Fitting a minibinder to a HicB-like antitoxin

How does a small helical protein hold on to a surface that is both oily and acidic? At this site, phenylalanine, methionine and cysteine side chains lie among glutamates and an aspartate. Covering nonpolar groups is generally favorable, but taking water away from a carboxylate is costly unless the binder offers something in return.

The target is a HicB-like antitoxin domain-containing protein from Selenomonadaceae, possibly just one domain of it: MKHYYPAVFETAEEGGYTVTIPDIEGCFTEGRTLEQAMWMAQDAIGCMLEGTDEKDYPRARGVKSVDTSEFADCFVTLVEFDRQIYEQRCRDILIAREQLAALA

The starting binder has 79 residues: MSRLIREILILLNAILRAKVRGRIANGGEEVPYGDTEAERETVAEARRLLEEAGLPTELDLSAASEEEIRALIDRARRR

Structure prediction before any mutation:
């Protein structure tokens, strides 16, 4: 099942973005590009929700309900999360790392 | 939230994400962290920032359990 969480993307001083997901406590990440930051946000959601039944996932507020007062240069957008996609990504990353290590 | 605390949370989240991802891919068995130079650099930077923030540095982040890392994240975000 697909879930949608609002996330605050703040421009980082070094370039890229830091990402905060207010409805998931402790969920922080970053990326060098918008594309990477979005990918990292999905990964962070999966990590923080690991071990939680989907019925018990935190409720997502609407994008307009996110308080951005603590962020300077930011925007808010939705991050799509799908547990099955996340778990497959975990397996795919491990396989890729093993293949690279075998080439060393 | 201060810039220092945010940086700590990003690094701790990165460590936790790698451990969770590895466990899921490794059939549910917890995996070590720190096998690459980049991972060792992340651990060293996280420890340095924790010390700067006055947060606990006793936990060996390379060997720490997911539960221990989650607890440290909770402690850091409450600062």
């Amino acid at each position: 099942m697909k879930h949608y969480y609002p996330a605050v993307f703040e421009t980082a001083e070094e370039g890229g973005y830091t990402v905060t997901i207010p409805d998931i406590e402790g969920c922080f990440t970053e990326g060098r590009t918008l594309e990477q930051a979005m990918w990292m946000a999905q990964d962070a959601i999966g990590c923080m929700l690991e071990g939680t039944d989907e019925k018990d996932y935190p409720r997502a507020r609407g994008v307009k309900s996110v308080d951005t007062s603590e962020f300077a240069d930011c925007f808010v957008t939705l991050v799509e999360f799908d547990r099955q996609i996340y778990e497959q990504r975990c397996r795919d990353i491990l396989i890729a790392r093993e293949q690279l290590a075998a080439l060393a | 939230m201060s810039r220092l605390i945010r940086e700590i949370l990003i690094l701790l989240n990165a460590i936790l994400r790698a451990k969770v991802r590895g466990r899921i891919a490794n059939g549910g068995e917890e995996v070590p962290y720190g096998d690459t130079e980049a991972e060792r650099e992340t651990v060293a930077e996280a420890r340095r920032l924790l010390e700067e923030a006055g947060l606990p540095t006793e936990l060996d982040l390379s060997a720490a359990s997911e539960e221990e890392i989650r607890a440290l994240i909770d402690r850091a975000r409450r600062r």

Every structure and outcome here is computed by a structure prediction model, so each is a plausible guess and none is a measurement.

The binder's first helix runs across the target, from the strand bearing F28, past D43 and C47, to the helix bearing C90 and L94. Its third helix reaches target E25, G26 and C47. Each candidate is made from the parent, the best design so far, and compared with it. Edits carry forward only when a candidate becomes the parent.

What happens with R70->L, in the binder's third helix?

Prediction: The candidate is less likely to bind, by the model. Arginine donates a hydrogen bond to the backbone of target C47, whereas leucine rests against target M48. The nonpolar contact apparently does not repay the lost bond.

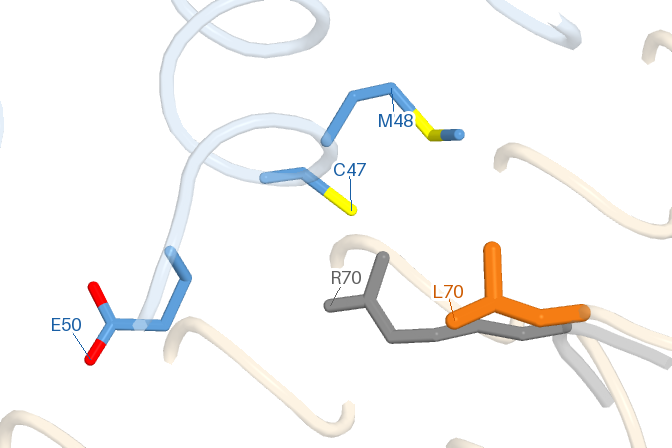
R70->L beside target C47, M48 and E50, with the old side chain gray, the new one orange and target residues blue. In every panel, a dashed line is a polar contact in that particular model; some don't hold up in repeat predictions, and the text doesn't count them.

What about L9->I + R17->L, both in the first helix?

Prediction: Binding becomes far less likely. In the parent, L9 touches target F28, while R17 hydrogen-bonds to target T29, pairs with D43 and lies over A44 and C47. Leucine cannot make those polar bonds, but the model finds no reliable placement for this candidate, and the blame cannot be divided.

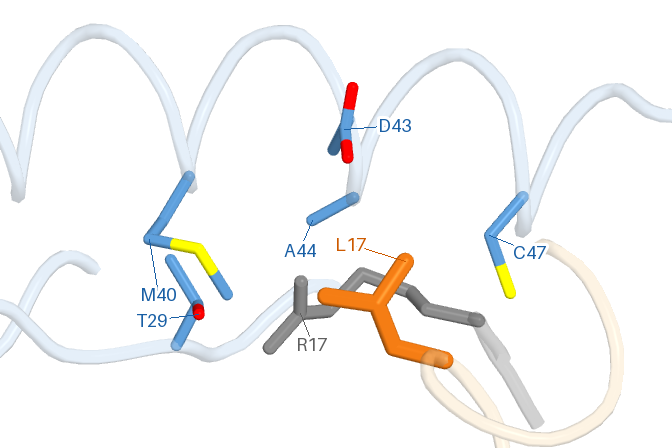
R17->L with target T29, M40, D43, A44 and C47.

How does the binder take R6->N + I10->L?

Prediction: The model rates it less likely to bind. Binder position 6 trades a salt bridge to target E10 and contact with F71 for contact with F28. Leucine at 10 keeps target F28, T29 and E30 but misses T18. Binder M1 and N13 also leave F28, and binder D74 nears the like-charged target E25. Either edit could be responsible.

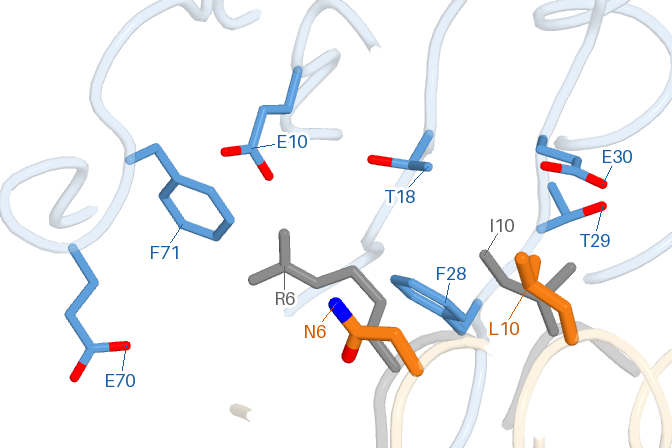
R6->N + I10->L among target E10, T18, F28, E30 and F71.

Suppose the edits are R6->E + R23->F?

Prediction: This pair is much less likely to bind, and its modelled position is uncertain. The parent's arginines form salt bridges with target E10 and E50, respectively. Removing both, while putting an acid where it would face E10, plausibly spoils the charge match.

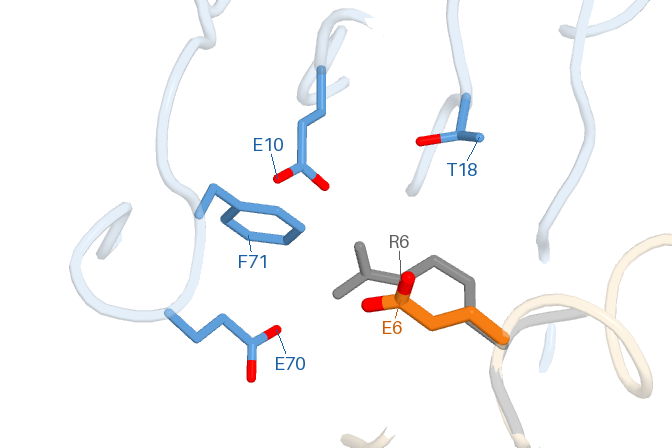
R6->E, with the candidate laid onto the parent's pose, near target E10, T18, E70 and F71.

Where does R6->L + N13->E lead?

Prediction: The modelled chance of binding falls sharply, with no dependable structure to inspect. Leucine cannot keep R6's salt bridge to target E10. Binder N13 hydrogen-bonds to the backbone of target G26 and touches F28, a setting that may suit a carboxylate poorly. The two effects cannot be separated.

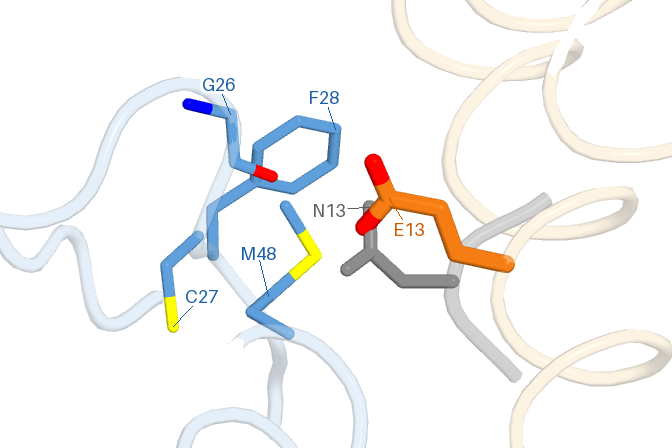
N13->E beside target G26, C27, F28 and M48.

What do two nonpolar swaps, M1->A + V20->L, do?

Prediction: They leave the design less likely to bind. Alanine loses the contact that M1 makes with target F28. Leucine meets target C47 and E50 just as valine does, but binder R23 loses its salt bridge to E50. Either loss might matter.

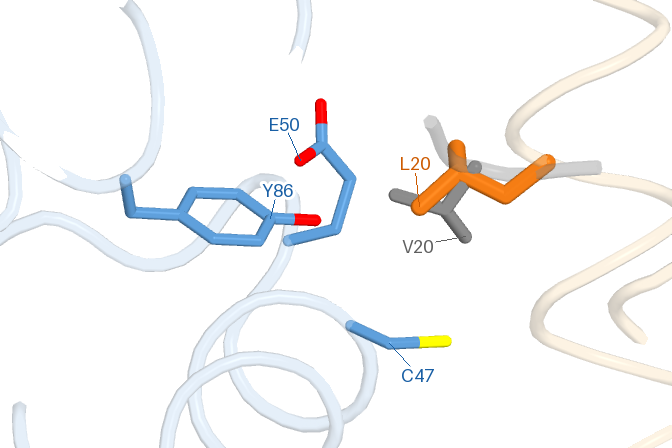
V20->L with target C47, E50 and Y86.

And I24->N, near the end of the first helix?

Prediction: By the model, binding is less likely. Isoleucine nestles among target E50, Y86, E87 and C90, while asparagine only grazes L94. Binder R21 and A25 also lose their contacts with target C90 and L94. A nonpolar side chain seems to help seat this end.

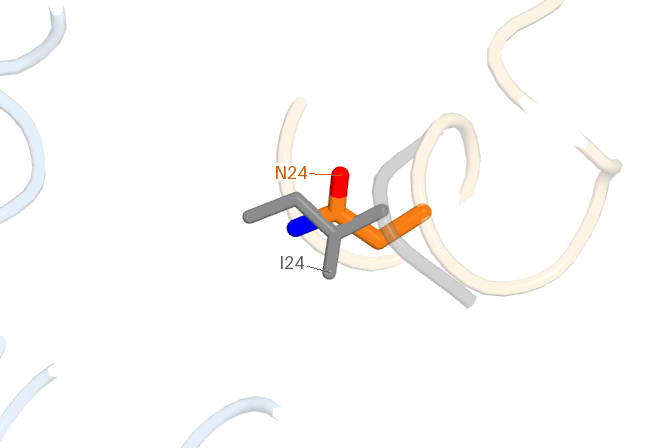
I24->N, with the parent laid onto the new pose and no target residue near enough to draw.

What follows from A14->R + R17->P?

Prediction: The candidate is far less likely to bind. Binder position 14, previously without a steady partner, gains a salt bridge to target E30. Proline, however, keeps only target C47 from among R17's partners. It also lacks the backbone NH that a helix uses, making it a reasonable suspect, though it is not tested alone.

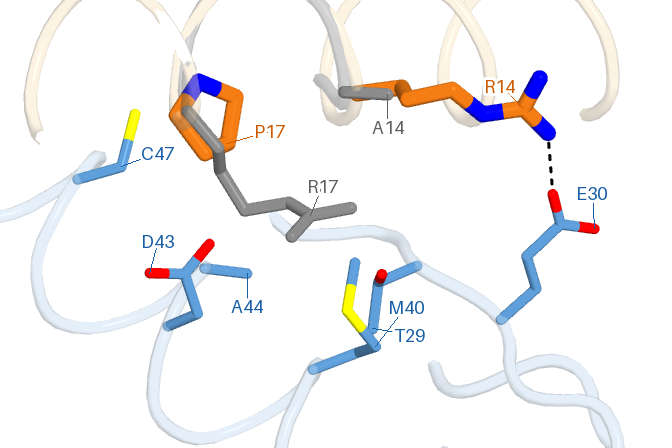
A14->R + R17->P near target T29, E30, D43 and C47.

How does A25->W + R70->M fare?

Prediction: The model makes binding much less likely. Tryptophan extends alanine's contact with target L94 to I93 and R97, and methionine exchanges the hydrogen bond to target C47 for contact with M48. Meanwhile, binder R23 loses target E50 and binder I24 loses target Y86. The new contacts may come at the expense of more useful ones.

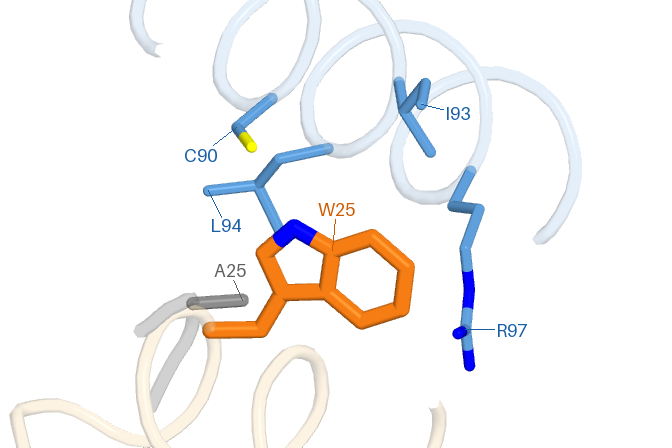
A25->W, with the parent laid onto the new pose, beside target C90, I93, L94 and R97.

What does R21->W do on its own?

Prediction: Binding is far less likely than for the parent. Arginine forms a salt bridge with target D43 and touches C90 and I93. Tryptophan keeps I93, hydrogen-bonds to D43 and adds a backbone hydrogen bond to target R97. Yet binder R6 loses its bridge to target E10, and binder V20 and I24 leave target E50, suggesting that the ring disturbs the fit along the helix.

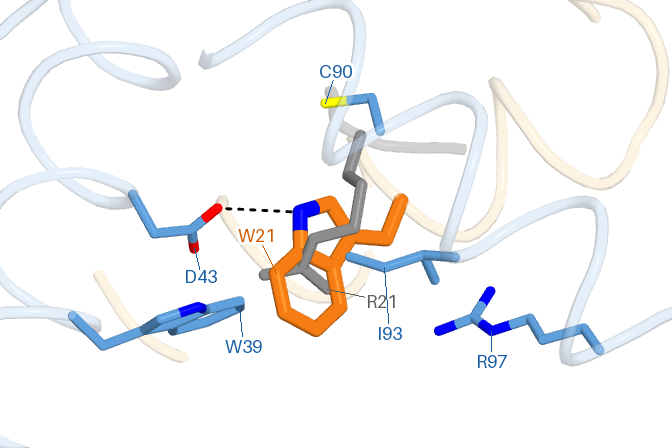
R21->W among target W39, D43, C90, I93 and R97.

What comes of reversing a charge with E7->R?

Prediction: This design is more likely to bind, by the model, and becomes the parent. Glutamate sits close to target E14, acid against acid. Arginine instead forms a salt bridge with target E30, and binder R6 gains contact with target F28. Replacing repulsion with attraction probably explains the gain.

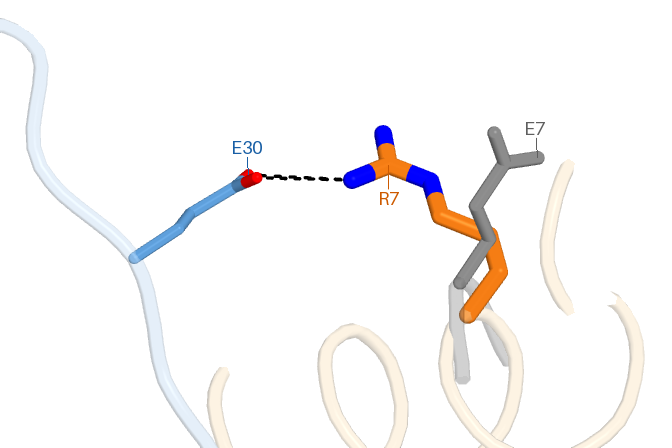
E7->R with target E30.

What about R17->I, in the middle of the interface?

Prediction: The model finds binding more likely, so this edit joins R7 in the parent. Isoleucine gives up the bonds to target T29 and D43, but still lies against D43, A44 and C47 and adds M40. Binder N13 gains a hydrogen bond to the backbone of target F28, although binder M1 and R6 lose touch with that residue. Close fit may matter more here than charge. The earlier leucine came with a second edit, so it offers no clean comparison.

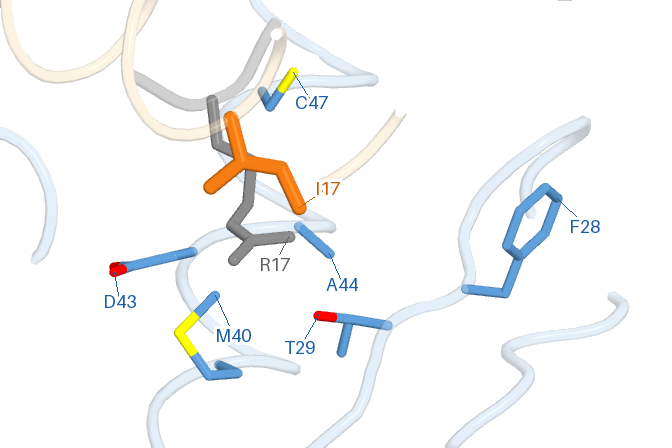
R17->I among target T29, M40, D43, A44 and C47.

How does R6->K compare?

Prediction: The candidate is about as likely to bind as the parent, which keeps R6. Both side chains form a salt bridge with target E10, so either positive group appears to serve.

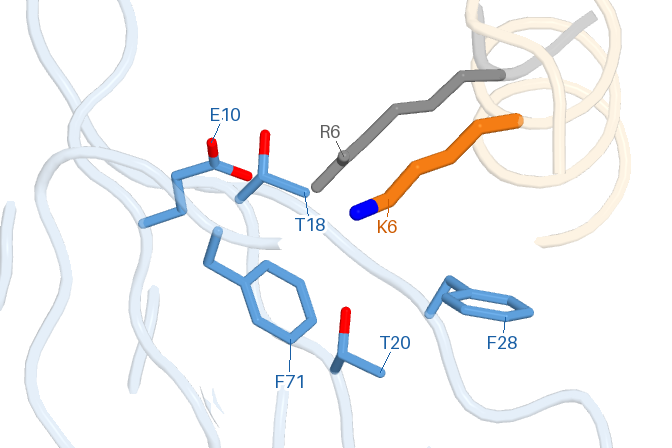
R6->K near target E10, T18, F28 and F71.

What is the effect of L9->R + I10->V?

Prediction: The modelled likelihood of binding drops. In this parent, L9 has no steady contact and I10 touches target E30. Both new residues reach target F28 and valine keeps E30, but binder I17 loses target M40. These contacts do not clearly explain the decline.

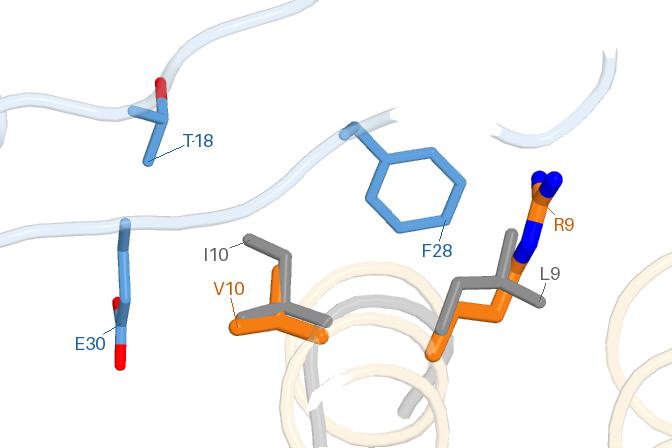
L9->R + I10->V beside target T18, F28 and E30.

Suppose the edit is V20->R, next to target E50?

Prediction: The design is much less likely to bind. Arginine retains valine's contacts with target C47 and E50, adding a salt bridge to E50 and a hydrogen bond to Y86, and the binder's N-terminal end gains contacts too. However, binder I17, R21 and I24 lose target M40, C90 and Y86, respectively. Crowding is a possible cause, consistent with the earlier candidate carrying leucine here.

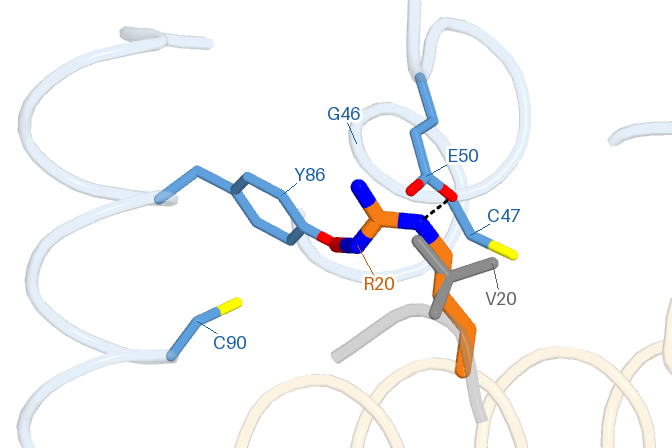
V20->R among target C47, E50, Y86 and C90.

What happens when N13->V + I17->Q moves an amide one turn along the helix?

Prediction: Binding becomes more likely, by the model, and both edits enter the parent. Valine gives up hydrogen bonds to the backbone of target G26 and F28, and only brushes those residues, A44, C47 and M48. Glutamine stays against target D43, A44 and C47 while hydrogen-bonding to D43 and the backbone of M40. Binder M1, R6 and I10 gain contact with target F28. Neither edit can take the credit alone.

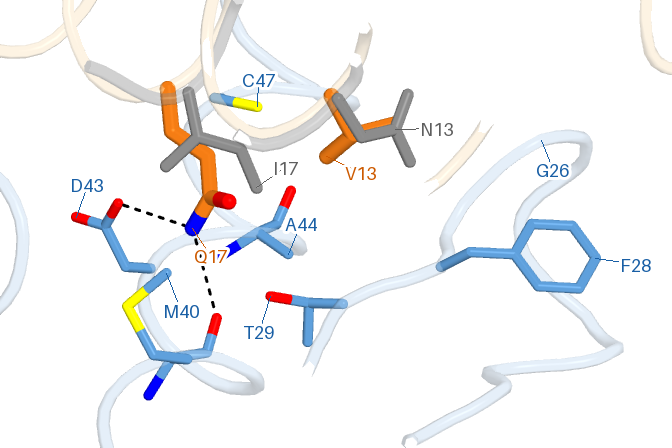
N13->V + I17->Q with target G26, F28, M40, D43, A44 and C47.

What does M1->K do at the binder's tip?

Prediction: The chance of binding is essentially unchanged, and the parent keeps M1. Lysine touches target F28 as methionine does and adds a backbone hydrogen bond to target E70. This loop position seems to accept either long side chain.

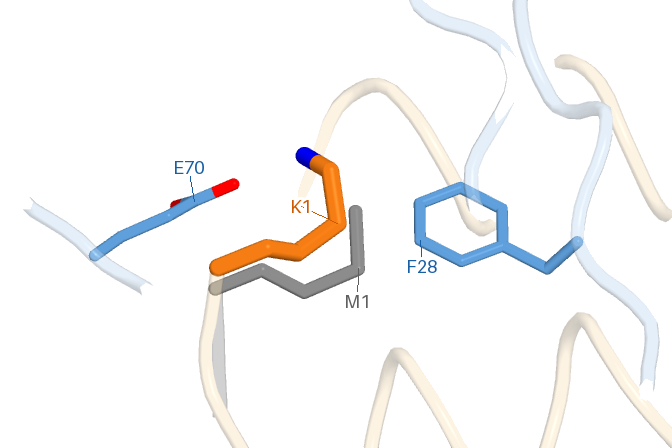
M1->K beside target F28 and E70.

How does Q17->R fare with binder V13 in place?

Prediction: It is less likely to bind, by the model. Arginine recovers its hydrogen bond to target T29 and salt bridge to D43, but lacks glutamine's bond to the M40 backbone. Binder R21 and I24 also exchange some contacts. In this setting, the neutral amide appears to fit better than the longer, charged group.

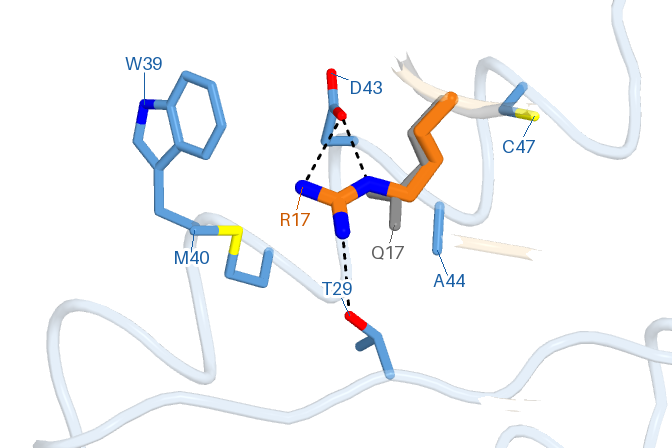
Q17->R among target T29, M40, D43, A44 and C47.

And what of Q17->R + E29->N, which includes a binder loop position?

Prediction: The model judges binding far less likely. Arginine again bonds to target T29 and D43, and touches M40 without glutamine's hydrogen bond. Binder position 29 has no steady target contact before or after, so the contacts leave the larger drop unexplained.

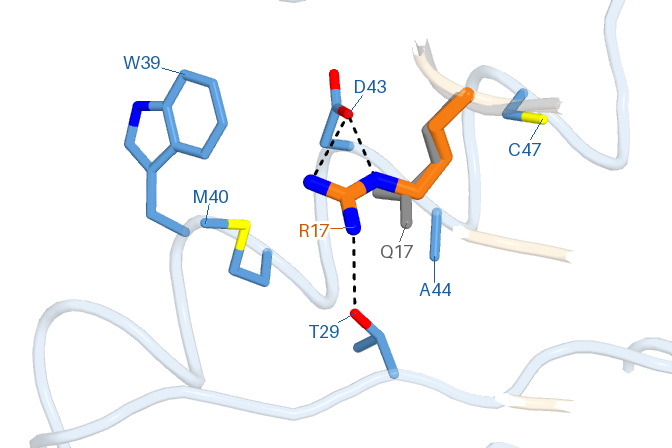
Q17->R with target T29, W39, M40, D43, A44 and C47.

The best design overall carries E7->R + N13->V + R17->Q and is, by the model, far more likely to bind than the start: MSRLIRRILILLVAILQAKVRGRIANGGEEVPYGDTEAERETVAEARRLLEEAGLPTELDLSAASEEEIRALIDRARRR

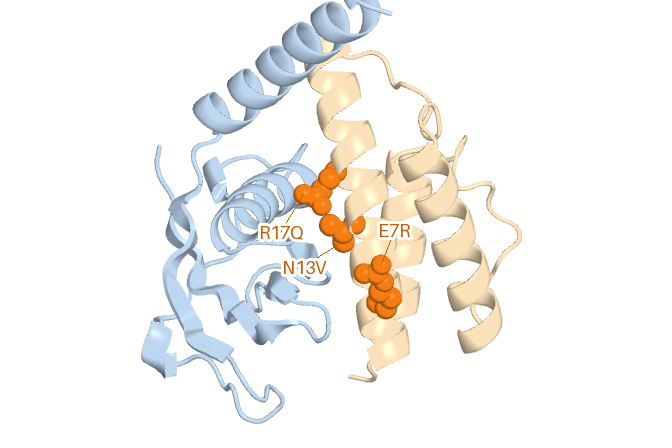
The whole final complex, with the target pale blue, the binder pale orange and side chains that differ from the start as orange spheres.

What, then, does this target want? The predictions favor a helix with a closely fitted center and positive charges facing the surrounding acids. Binder R6, R7, R21, R23 and R77 pair with target E10, E30, D43, E50 and E25, respectively, and lysine does about as well at 6. Binder R70 supplies hydrogen bonds to the backbone of target C47 and M48.

At the center, they favor glutamine at binder position 17, bonded to target M40 and D43, together with valine at 13. Isoleucine at 17 also outranks arginine when 13 is asparagine. Nonpolar side chains of moderate size complete the face: binder L9 and I10 at target F28, binder L16 and V20 at target C47, and binder I24 against target Y86, E87 and C90.

They argue against an acid at binder position 7, arginine at 20, tryptophan at 21, asparagine at 24 and leucine at 70. Less directly, from paired edits, they discourage proline at 17 and removing the positive charge at 6. A new salt bridge or a larger contact is no guarantee of better predicted binding, especially when neighboring residues lose their hold.